The target was a lipocalin-like domain-containing protein from Bacteria candidate phyla.

Target sequence: MSKTGDWQGTWTIDYLTWTGDRNQGVVILDDERCLSGSDALYRYSGRYTVRDRTLLCDGVEMTPANGCRVTPWGEEASACQVVLWGRRAGAAIEGMMINPGNPHLRFRMTRQTS

Starting minibinder: EKEIYERVLKKIYKALEELKEALENGNGKYSNNGGPYSEEQLREFIKELTDMYEDLKEELAAL

The two are predicted to dock like this:
């Protein structure tokens, strides 16, 4: 198992929805390889793996919240599962959220200093 | 770690298959404002996922 120490902490996440609307939220990578977080429309929950400069999650559950009733792709659902793939450069991770059957969405995570 | 890469690659491959089918058939749930994506948009999505798929395959081979 790869070390996660340098990846742990709180990150700001930014991504565009399928309609081009920008969502911004917070992602926490903890010391038990769990990913959690939220933005104005969704809550996130899953597990993460890191190796070299790659962040991978084979299944992050995105659950609509705060009156939202659709996935980031506009489909009515109580939740969806996404694959996260990201490449780290310094304090930033850029990558994609992938849901088979839908176009992928690009995201950027930026490490919060603490 | 090898198992996670393999599961992710499988899901990406499935996503690529669905995009290629949509390009070939002009069908699918890849609609915007009630219509399908353009051919140009689908080709761009396929290229991006293909590049990522190949990158991950190289990483898996190095494990």
């Amino acid at each position: 198992m790869s070390k996660t120490g340098d990846w742990q902490g709180t990150w700001t996440i930014d991504y565009l929805t399928w309609t081009g609307d920008r969502n911004q939220g917070v992602v926490i990578l903890d010391d038990e390889r769990c990913l959690s977080g939220s933005d104005a429309l969704y809550r996130y929950s899953g597990r993460y793996t890191v190796r070299d400069r790659t962040l991978l999650c084979d299944g992050v559950e995105m659950t609509p919240a705060n009156g939202c009733r659709v996935t980031p792709w506009g489909e009515e659902a109580s939740a969806c599962q996404v694959v996260l793939w990201g490449r780290r450069a310094g304090a930033a991770i850029e990558g994609m959220m992938i849901n088979p059957g839908n176009p992928h969405l690009r995201f950027r995570m930026t490490r919060q200093t603490s | 770690e090898k198992e996670i890469y393999e599961r992710v690659l499988k899901k990406i491959y499935k996503a690529l298959e669905e995009l290629k089918e949509a390009l070939e058939n002009g069908n699918g749930k890849y609609s915007n404002n009630g219509g399908p994506y353009s051919e140009e948009q689908l080709r761009e999505f396929i290229k991006e996922l293909t590049d990522m798929y190949e990158d991950l395959k190289e990483e898996l081979a190095a494990l």

All structures and outcomes here were computed, and none was confirmed by experiment.

The first trial changed the binder's Y to G at position 5, Y to H at 37 and E to R at 48. Y5 had touched the target's L56, and Y37 its W18 and P103, while E48 had hydrogen-bonded to its H104 and formed a salt bridge with its R106. The variant was predicted to bind much more weakly and had no reliable placement, so the starting design remained the baseline. Glycine in a helix and a positive charge facing the target's R106 were both plausible liabilities.

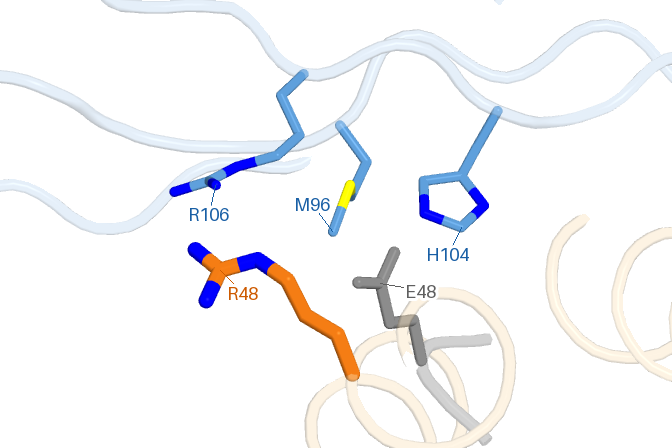
E to R at binder position 48 beside the target's M96, H104 and R106, with the old side chain gray, the new one orange and target residues blue. Dashes in these pictures mark polar contacts in a single prediction; some don't hold up in repeat predictions, and the text doesn't count them.

Trial 2 replaced V with I at position 8, Y with N at 30 and Y with R at 37. V8 had rested against the target's L56, D58 and V83, Y30 along its G101–P103 loop, and Y37 against its W18 and P103. The modelled interaction got weaker. Isoleucine kept valine's partners, but asparagine lost the loop and arginine retained only W18, suggesting that this region preferred broad aromatic rings.

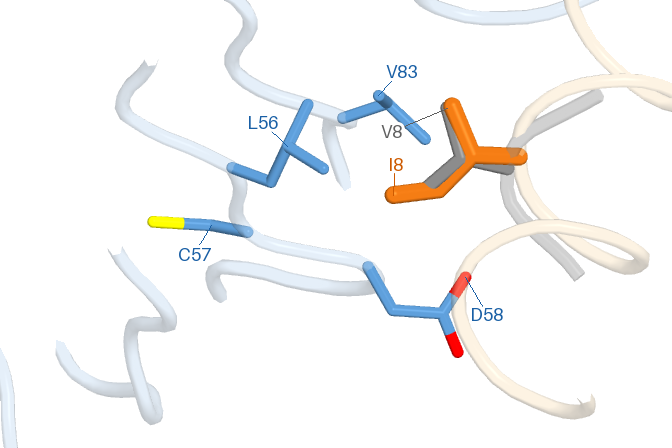
V to I at binder position 8, with the target's L56, D58 and V83.

Trial 3 made three replacements near the binder's ends: E to Y at position 1, A to P at 62 and L to I at 63. E1 had met the target's S2 and T49 and paired with its R51, which L63 also touched and A62 grazed. Together they were predicted to be harmful. Tyrosine hydrogen-bonded to R51, but positions 62 and 63 both let go of it, perhaps because proline disturbed the end of the helix.

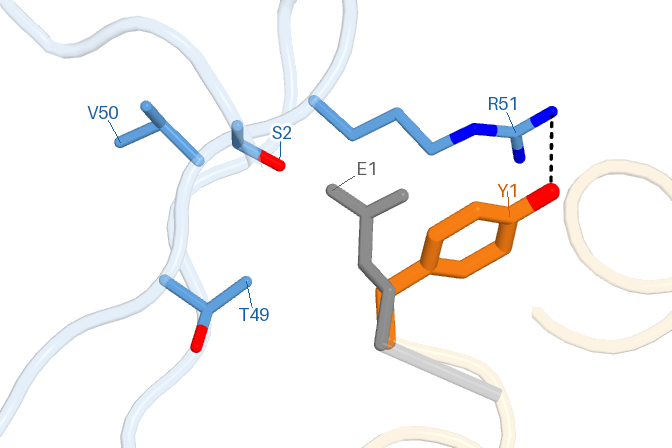
E to Y at binder position 1, near the target's S2, T49 and R51.

In trial 4, E became V at position 1, R became N at 7 and V became Y at 8. E1 and R7 had formed salt bridges with the target's R51 and D58, respectively, and V8 had sat against its L56, D58 and V83. Predicted binding was far weaker, with no dependable arrangement of the complex. Both charge pairs had been removed, and tyrosine may have been too large for valine's space.

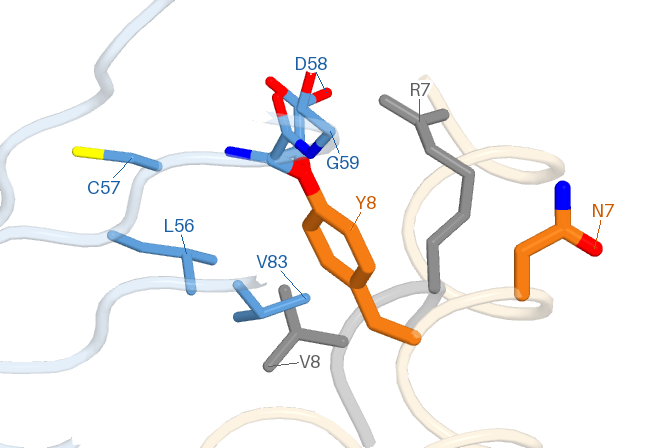
V to Y at binder position 8 and R to N at 7, with the target's L56, D58 and V83.

Trial 5 changed E to A at position 18, K to H at 29 and S to I at 31. E18 had hydrogen-bonded to the backbone of the target's G101, K29 had touched that same glycine, and S31 had brushed the target's W18. The set was predicted to be harmless but no improvement, and was not kept. Positions 18 and 29 lost their contacts, while isoleucine reached the target's P103. Either the lost contacts mattered little or new ones offset them.

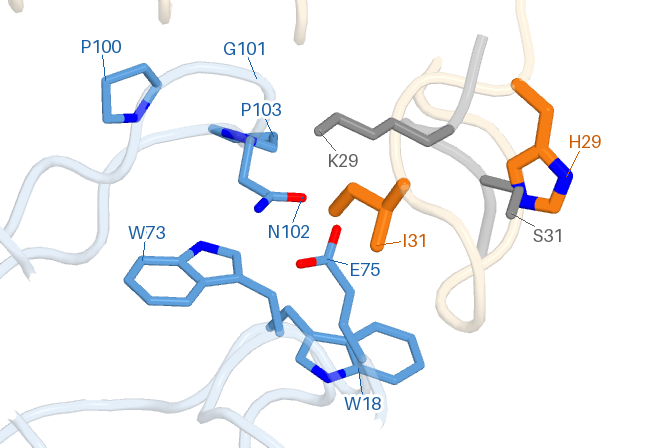
S to I at binder position 31 and K to H at 29, near the target's W18, G101 and P103.

Trial 6 altered the second helix, with F to L at position 45, L to F at 49 and L to Y at 56. F45 had lain against the target's P103 and H104, L49 against its H104, and the binder's L56 against the target's L56 and W85. The modelled interaction became much weaker, and the binder's placement was uncertain. All three remained largely hydrophobic, so shape probably mattered as well.

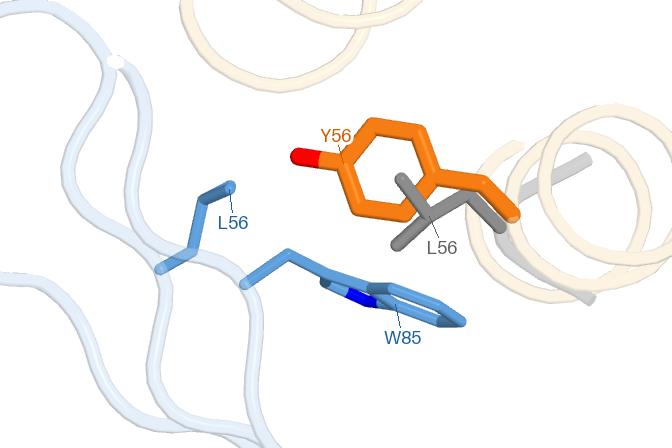
L to Y at binder position 56, facing the target's L56 and W85.

Trial 7 replaced L with R at position 49, E with L at 59 and L with N at 63. The leucines had touched the target's H104 and R51, respectively, and E59 had bonded to its T54 and R87. This variant was predicted to bind far more weakly and yielded no trustworthy complex. Placing a charge in a mostly nonpolar patch while removing a salt bridge could explain that.

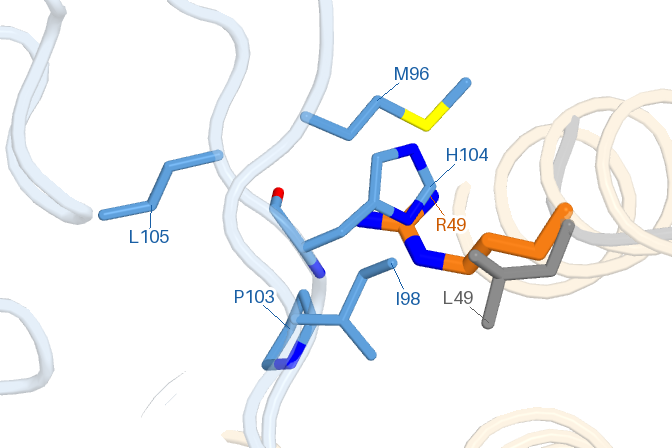
L to R at binder position 49 near the target's M96, I98 and H104, with the variant laid onto the earlier design's pose.

Trial 8 changed M to V at position 52, D to I at 55 and L to F at 63. M52 had contacted the target's W85, M96 and I98, D55 had skimmed its R87, and L63 had touched its R51. The design was predicted to bind much more tightly and became the baseline. Valine kept W85 and M96, isoleucine lightly met W85 and R87, and phenylalanine stayed against R51. In the first helix, the binder's I4 and I12 now reached the target's L56 and I98, respectively. A shorter side chain at 52 and a nonpolar neighbor may have let both helices settle closer, although no replacement could be credited alone.

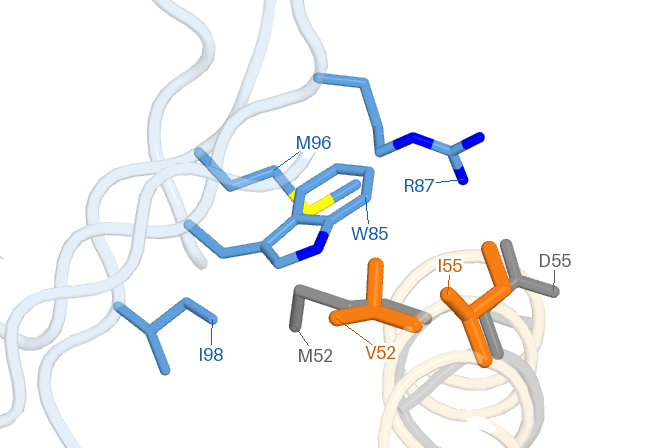
M to V at binder position 52 and D to I at 55, with the target's W85, R87, M96 and I98.

From this baseline, trial 9 made V to Y at position 8, K to T at 11 and K to E at 29. V8 had touched the target's L56, D58 and V83, K11 its V83 and the backbone of D58, and K29 its G101. The replacements were predicted to be very harmful, leaving the binding arrangement unresolved. Tyrosine at 8 had again accompanied a large loss, consistent with limited room there.

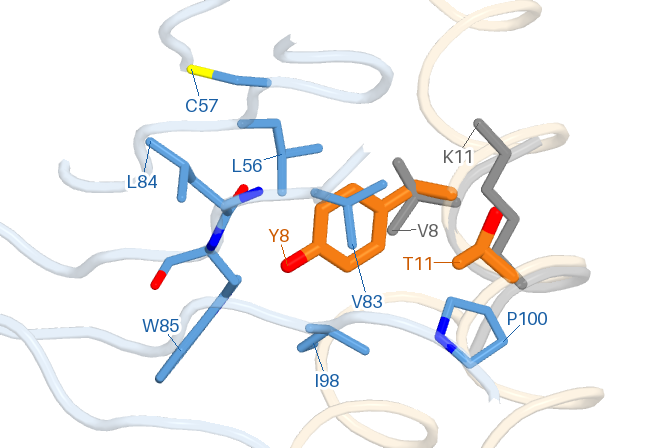
V to Y at binder position 8 and K to T at 11, near the target's L56, V83 and W85.

Trial 10 replaced Y with W at position 5, Y with F at 30 and L with K at 56. Y5 had touched the target's L56, and the binder's L56 had met both that leucine and W85. Y30 had lined the target's G101–P103 loop, hydrogen-bonding to the backbone of N102. The modelled interaction weakened sharply. Although tryptophan added contacts with the target's R51 and T54, phenylalanine lost G101 and the hydrogen bond, and lysine kept only W85. The missing hydroxyl and a charge in the hydrophobic patch were both likely costs.

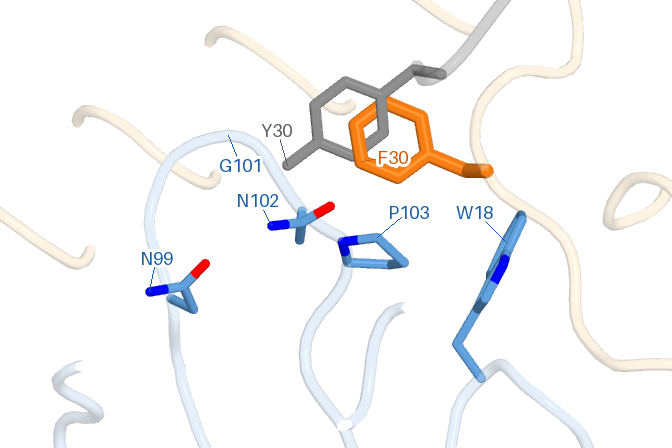
Y to F at binder position 30, alongside the target's G101, N102 and P103.

Trial 11 changed E to D at position 1, K to S at 14 and E to Q at 44. In the baseline, E1 only grazed the target's T49, K14 touched its P100, and E44 had no lasting partner. Predicted binding was essentially unchanged, and the baseline stood. Aspartate formed a salt bridge with the target's R33 and a hydrogen bond to T49, while the other two positions made no stable contact. Polar bonds at an exposed chain end may have offered little over bonds to water.

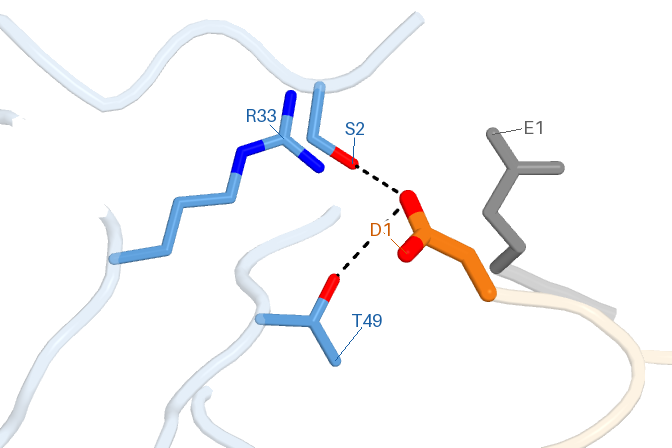
E to D at binder position 1, with the target's S2, R33 and T49.

Trial 12 brought Y to D at position 30, L to M at 56 and A to W at 62. Y30 had held the target's G101–P103 loop, the leucine had met the target's L56 and W85, and A62 had just reached its R51. The variant was predicted to bind more weakly. Methionine preserved both partners and tryptophan stayed marginal, but aspartate left the loop, as did the binder's K14, A15 and K29. Losing that loop seemed the likeliest cause.

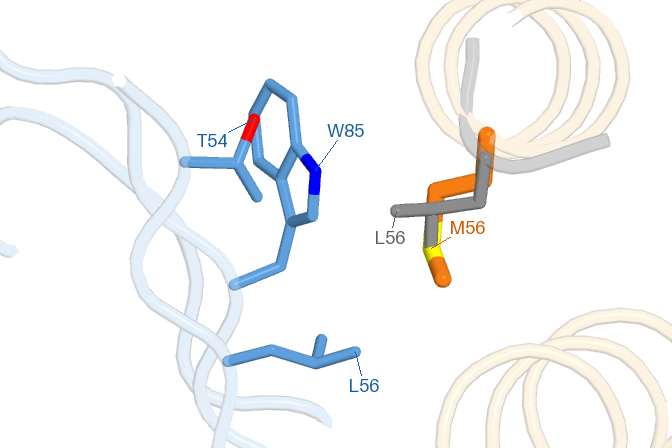
L to M at binder position 56, near the target's T54, L56 and W85.

In trial 13, E became Q at position 48, L became A at 56 and F became M at 63. E48 had bonded to the target's H104 and R106, the leucine had touched the target's L56 and W85, and F63 its R51. These replacements were predicted to be harmful. Methionine still met R51, and glutamine kept the hydrogen bond to H104 and touched the target's M96. The salt bridge was gone, however, and alanine appeared too short to reach either hydrophobic partner.

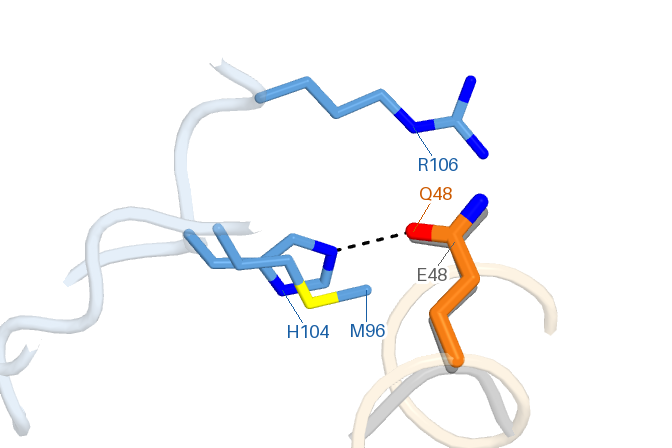
E to Q at binder position 48, with the target's M96, H104 and R106.

Trial 14 changed Y to F at position 37, L to W at 56 and A to W at 62. Y37 had touched the target's P103, the leucine its L56 and W85, and A62, faintly, its R51. The modelled interaction got much weaker. Yet phenylalanine added the target's W18 and tryptophan at 56 added its T54, with only the faint contact at 62 lost. The contacts did not explain the result, though crowding at 56 was possible.

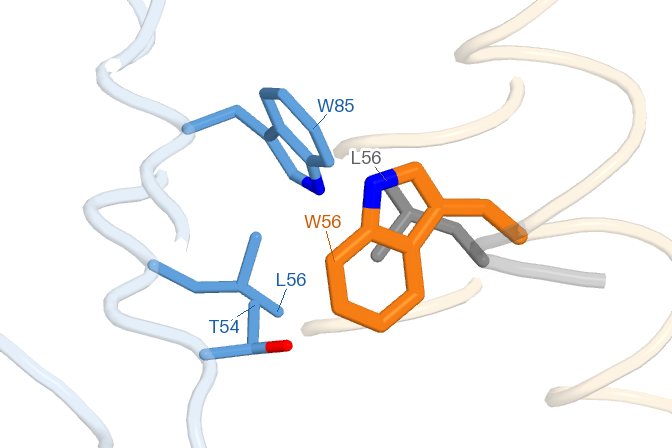
L to W at binder position 56, against the target's T54, L56 and W85.

Trial 15 replaced Y with R at position 30, L with A at 49 and V with A at 52. Y30 had lain along the target's G101–P103 loop, L49 against its I98 and H104, and V52 against its W85 and M96. Weaker binding was predicted. Arginine abandoned the loop for a salt bridge with the target's E75. Alanine at 49 only skimmed M96 and H104, and alanine at 52 kept just W85. The new charge pair apparently could not repay the lost packing.

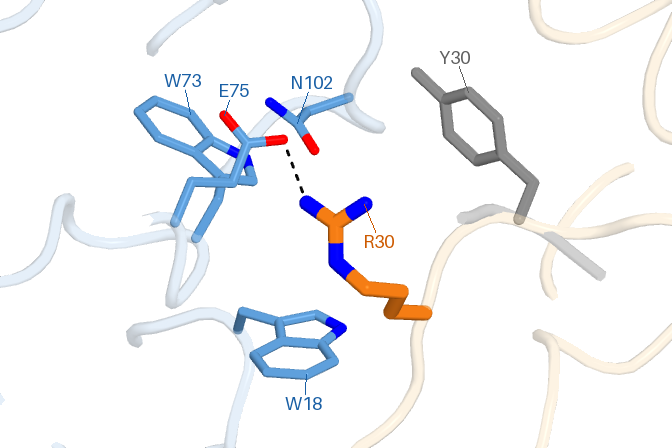
Y to R at binder position 30 near the target's E75 and N102, with the old binder laid onto the new pose.

Trial 16 made E to D at position 18, L to Y at 56 and F to L at 63. E18 had touched the target's P100 and bonded to the backbone of G101, the leucine had met the target's L56 and W85, and F63 its R51. The combination was predicted to be strongly harmful. Aspartate kept the hydrogen bond and leucine at 63 kept R51, but tyrosine lost W85, and several other binder contacts fell away. As in trials 6 and 14, an aromatic ring may have fitted poorly at 56.

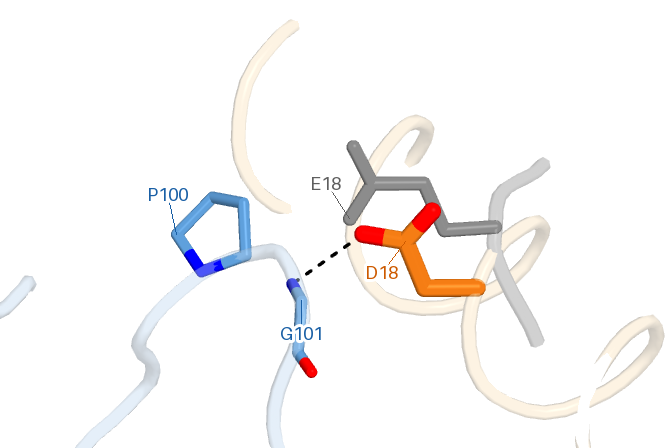
E to D at binder position 18, beside the target's P100 and G101.

Trial 17 changed A to I at position 15, F to W at 45 and A to Y at 62. A15 had touched the target's P100, F45 its P103 and H104, and A62, lightly, its R51. The modelled interaction got stronger, and this design became the baseline. Isoleucine stayed against P100, tyrosine remained marginal, and tryptophan reached the target's W18 while keeping both earlier partners. The binder's N32 gained a backbone-to-backbone hydrogen bond with the target's G101 as E18 lost its own bond there. Fuller nonpolar coverage around this loop was a plausible reason for the joint gain.

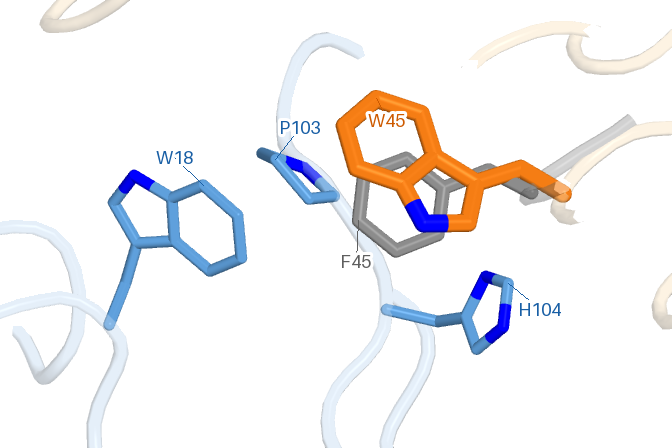
F to W at binder position 45, among the target's W18, P103 and H104.

Trial 18 replaced I with Y at position 4, Y with H at 30 and N with Q at 32. I4 had contacted the target's T49, L56 and D58. Y30 had touched its G101 and N102, and both Y30 and N32 had bonded to the G101 backbone. The variant was predicted to bind much more weakly. Tyrosine at 4 traded the target's L56 for R47, histidine only brushed N102, and glutamine made no lasting contact. Losing both bonds to G101 probably loosened the binder's loop.

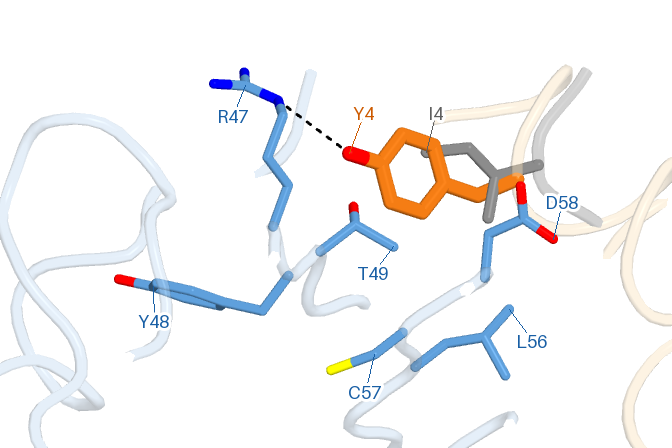
I to Y at binder position 4, with the target's R47, T49, L56 and D58.

Trial 19 changed Y to F at position 37, W to Y at 45 and E to R at 48. Both aromatic residues had touched the target's W18 and P103, W45 had also met its H104, and E48 had bonded to its H104 and R106. The modelled interaction got weaker. Neither new ring reached W18, and arginine put a positive charge near R106, likely turning attraction into repulsion.

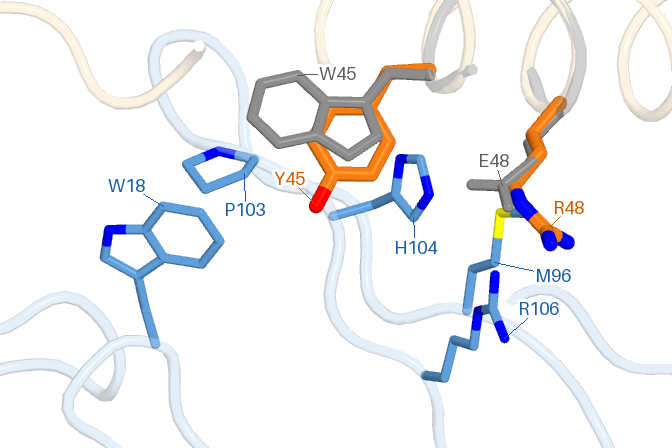
W to Y at binder position 45 and E to R at 48, near the target's W18, H104 and R106.

The best design overall came from trial 17 and carried I15, W45, V52, I55, Y62 and F63. It was predicted to bind much more tightly than the starting design, with a confidently modelled interface.

Final sequence: EKEIYERVLKKIYKILEELKEALENGNGKYSNNGGPYSEEQLREWIKELTDVYEILKEELAYF

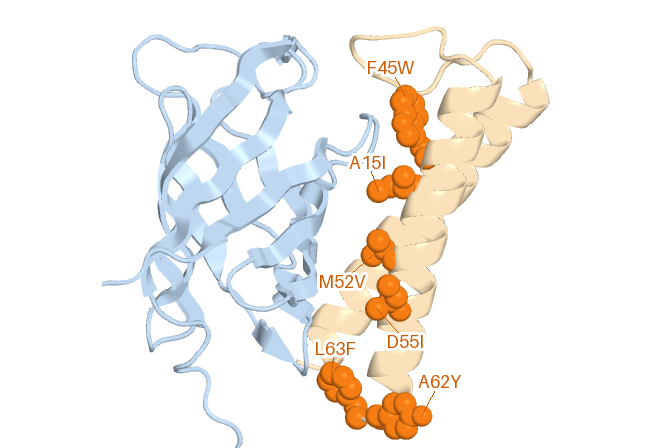
The whole final complex, with the target pale blue, the binder pale orange and side chains that differ from the start as orange spheres.

Because replacements always came in groups, the preferences at individual positions remained inferences. Against the target's L56, V83, W85, M96 and I98, the predictions favored moderately sized aliphatic side chains on the binder: I4, V8, I12, L49, V52, I55 and L56. Around the target's W18 and P100–H104 loop, they favored I15 and the aromatic Y30, Y37 and W45, with Y30 and N32 hydrogen-bonding to the loop's backbone. At the edges, they favored an acidic residue at binder position 48 facing the target's H104 and R106, basic residues at 7 and 11 by its D58, and F63 against its R51.

The predictions argued against tyrosine at binder position 8, aromatic or charged residues at 56, alanine at 49, 52 or 56, and arginine at 48 or 49. Every variant that gave up tyrosine at 30 was also predicted to bind more weakly, and new salt bridges at the margins never brought a predicted gain.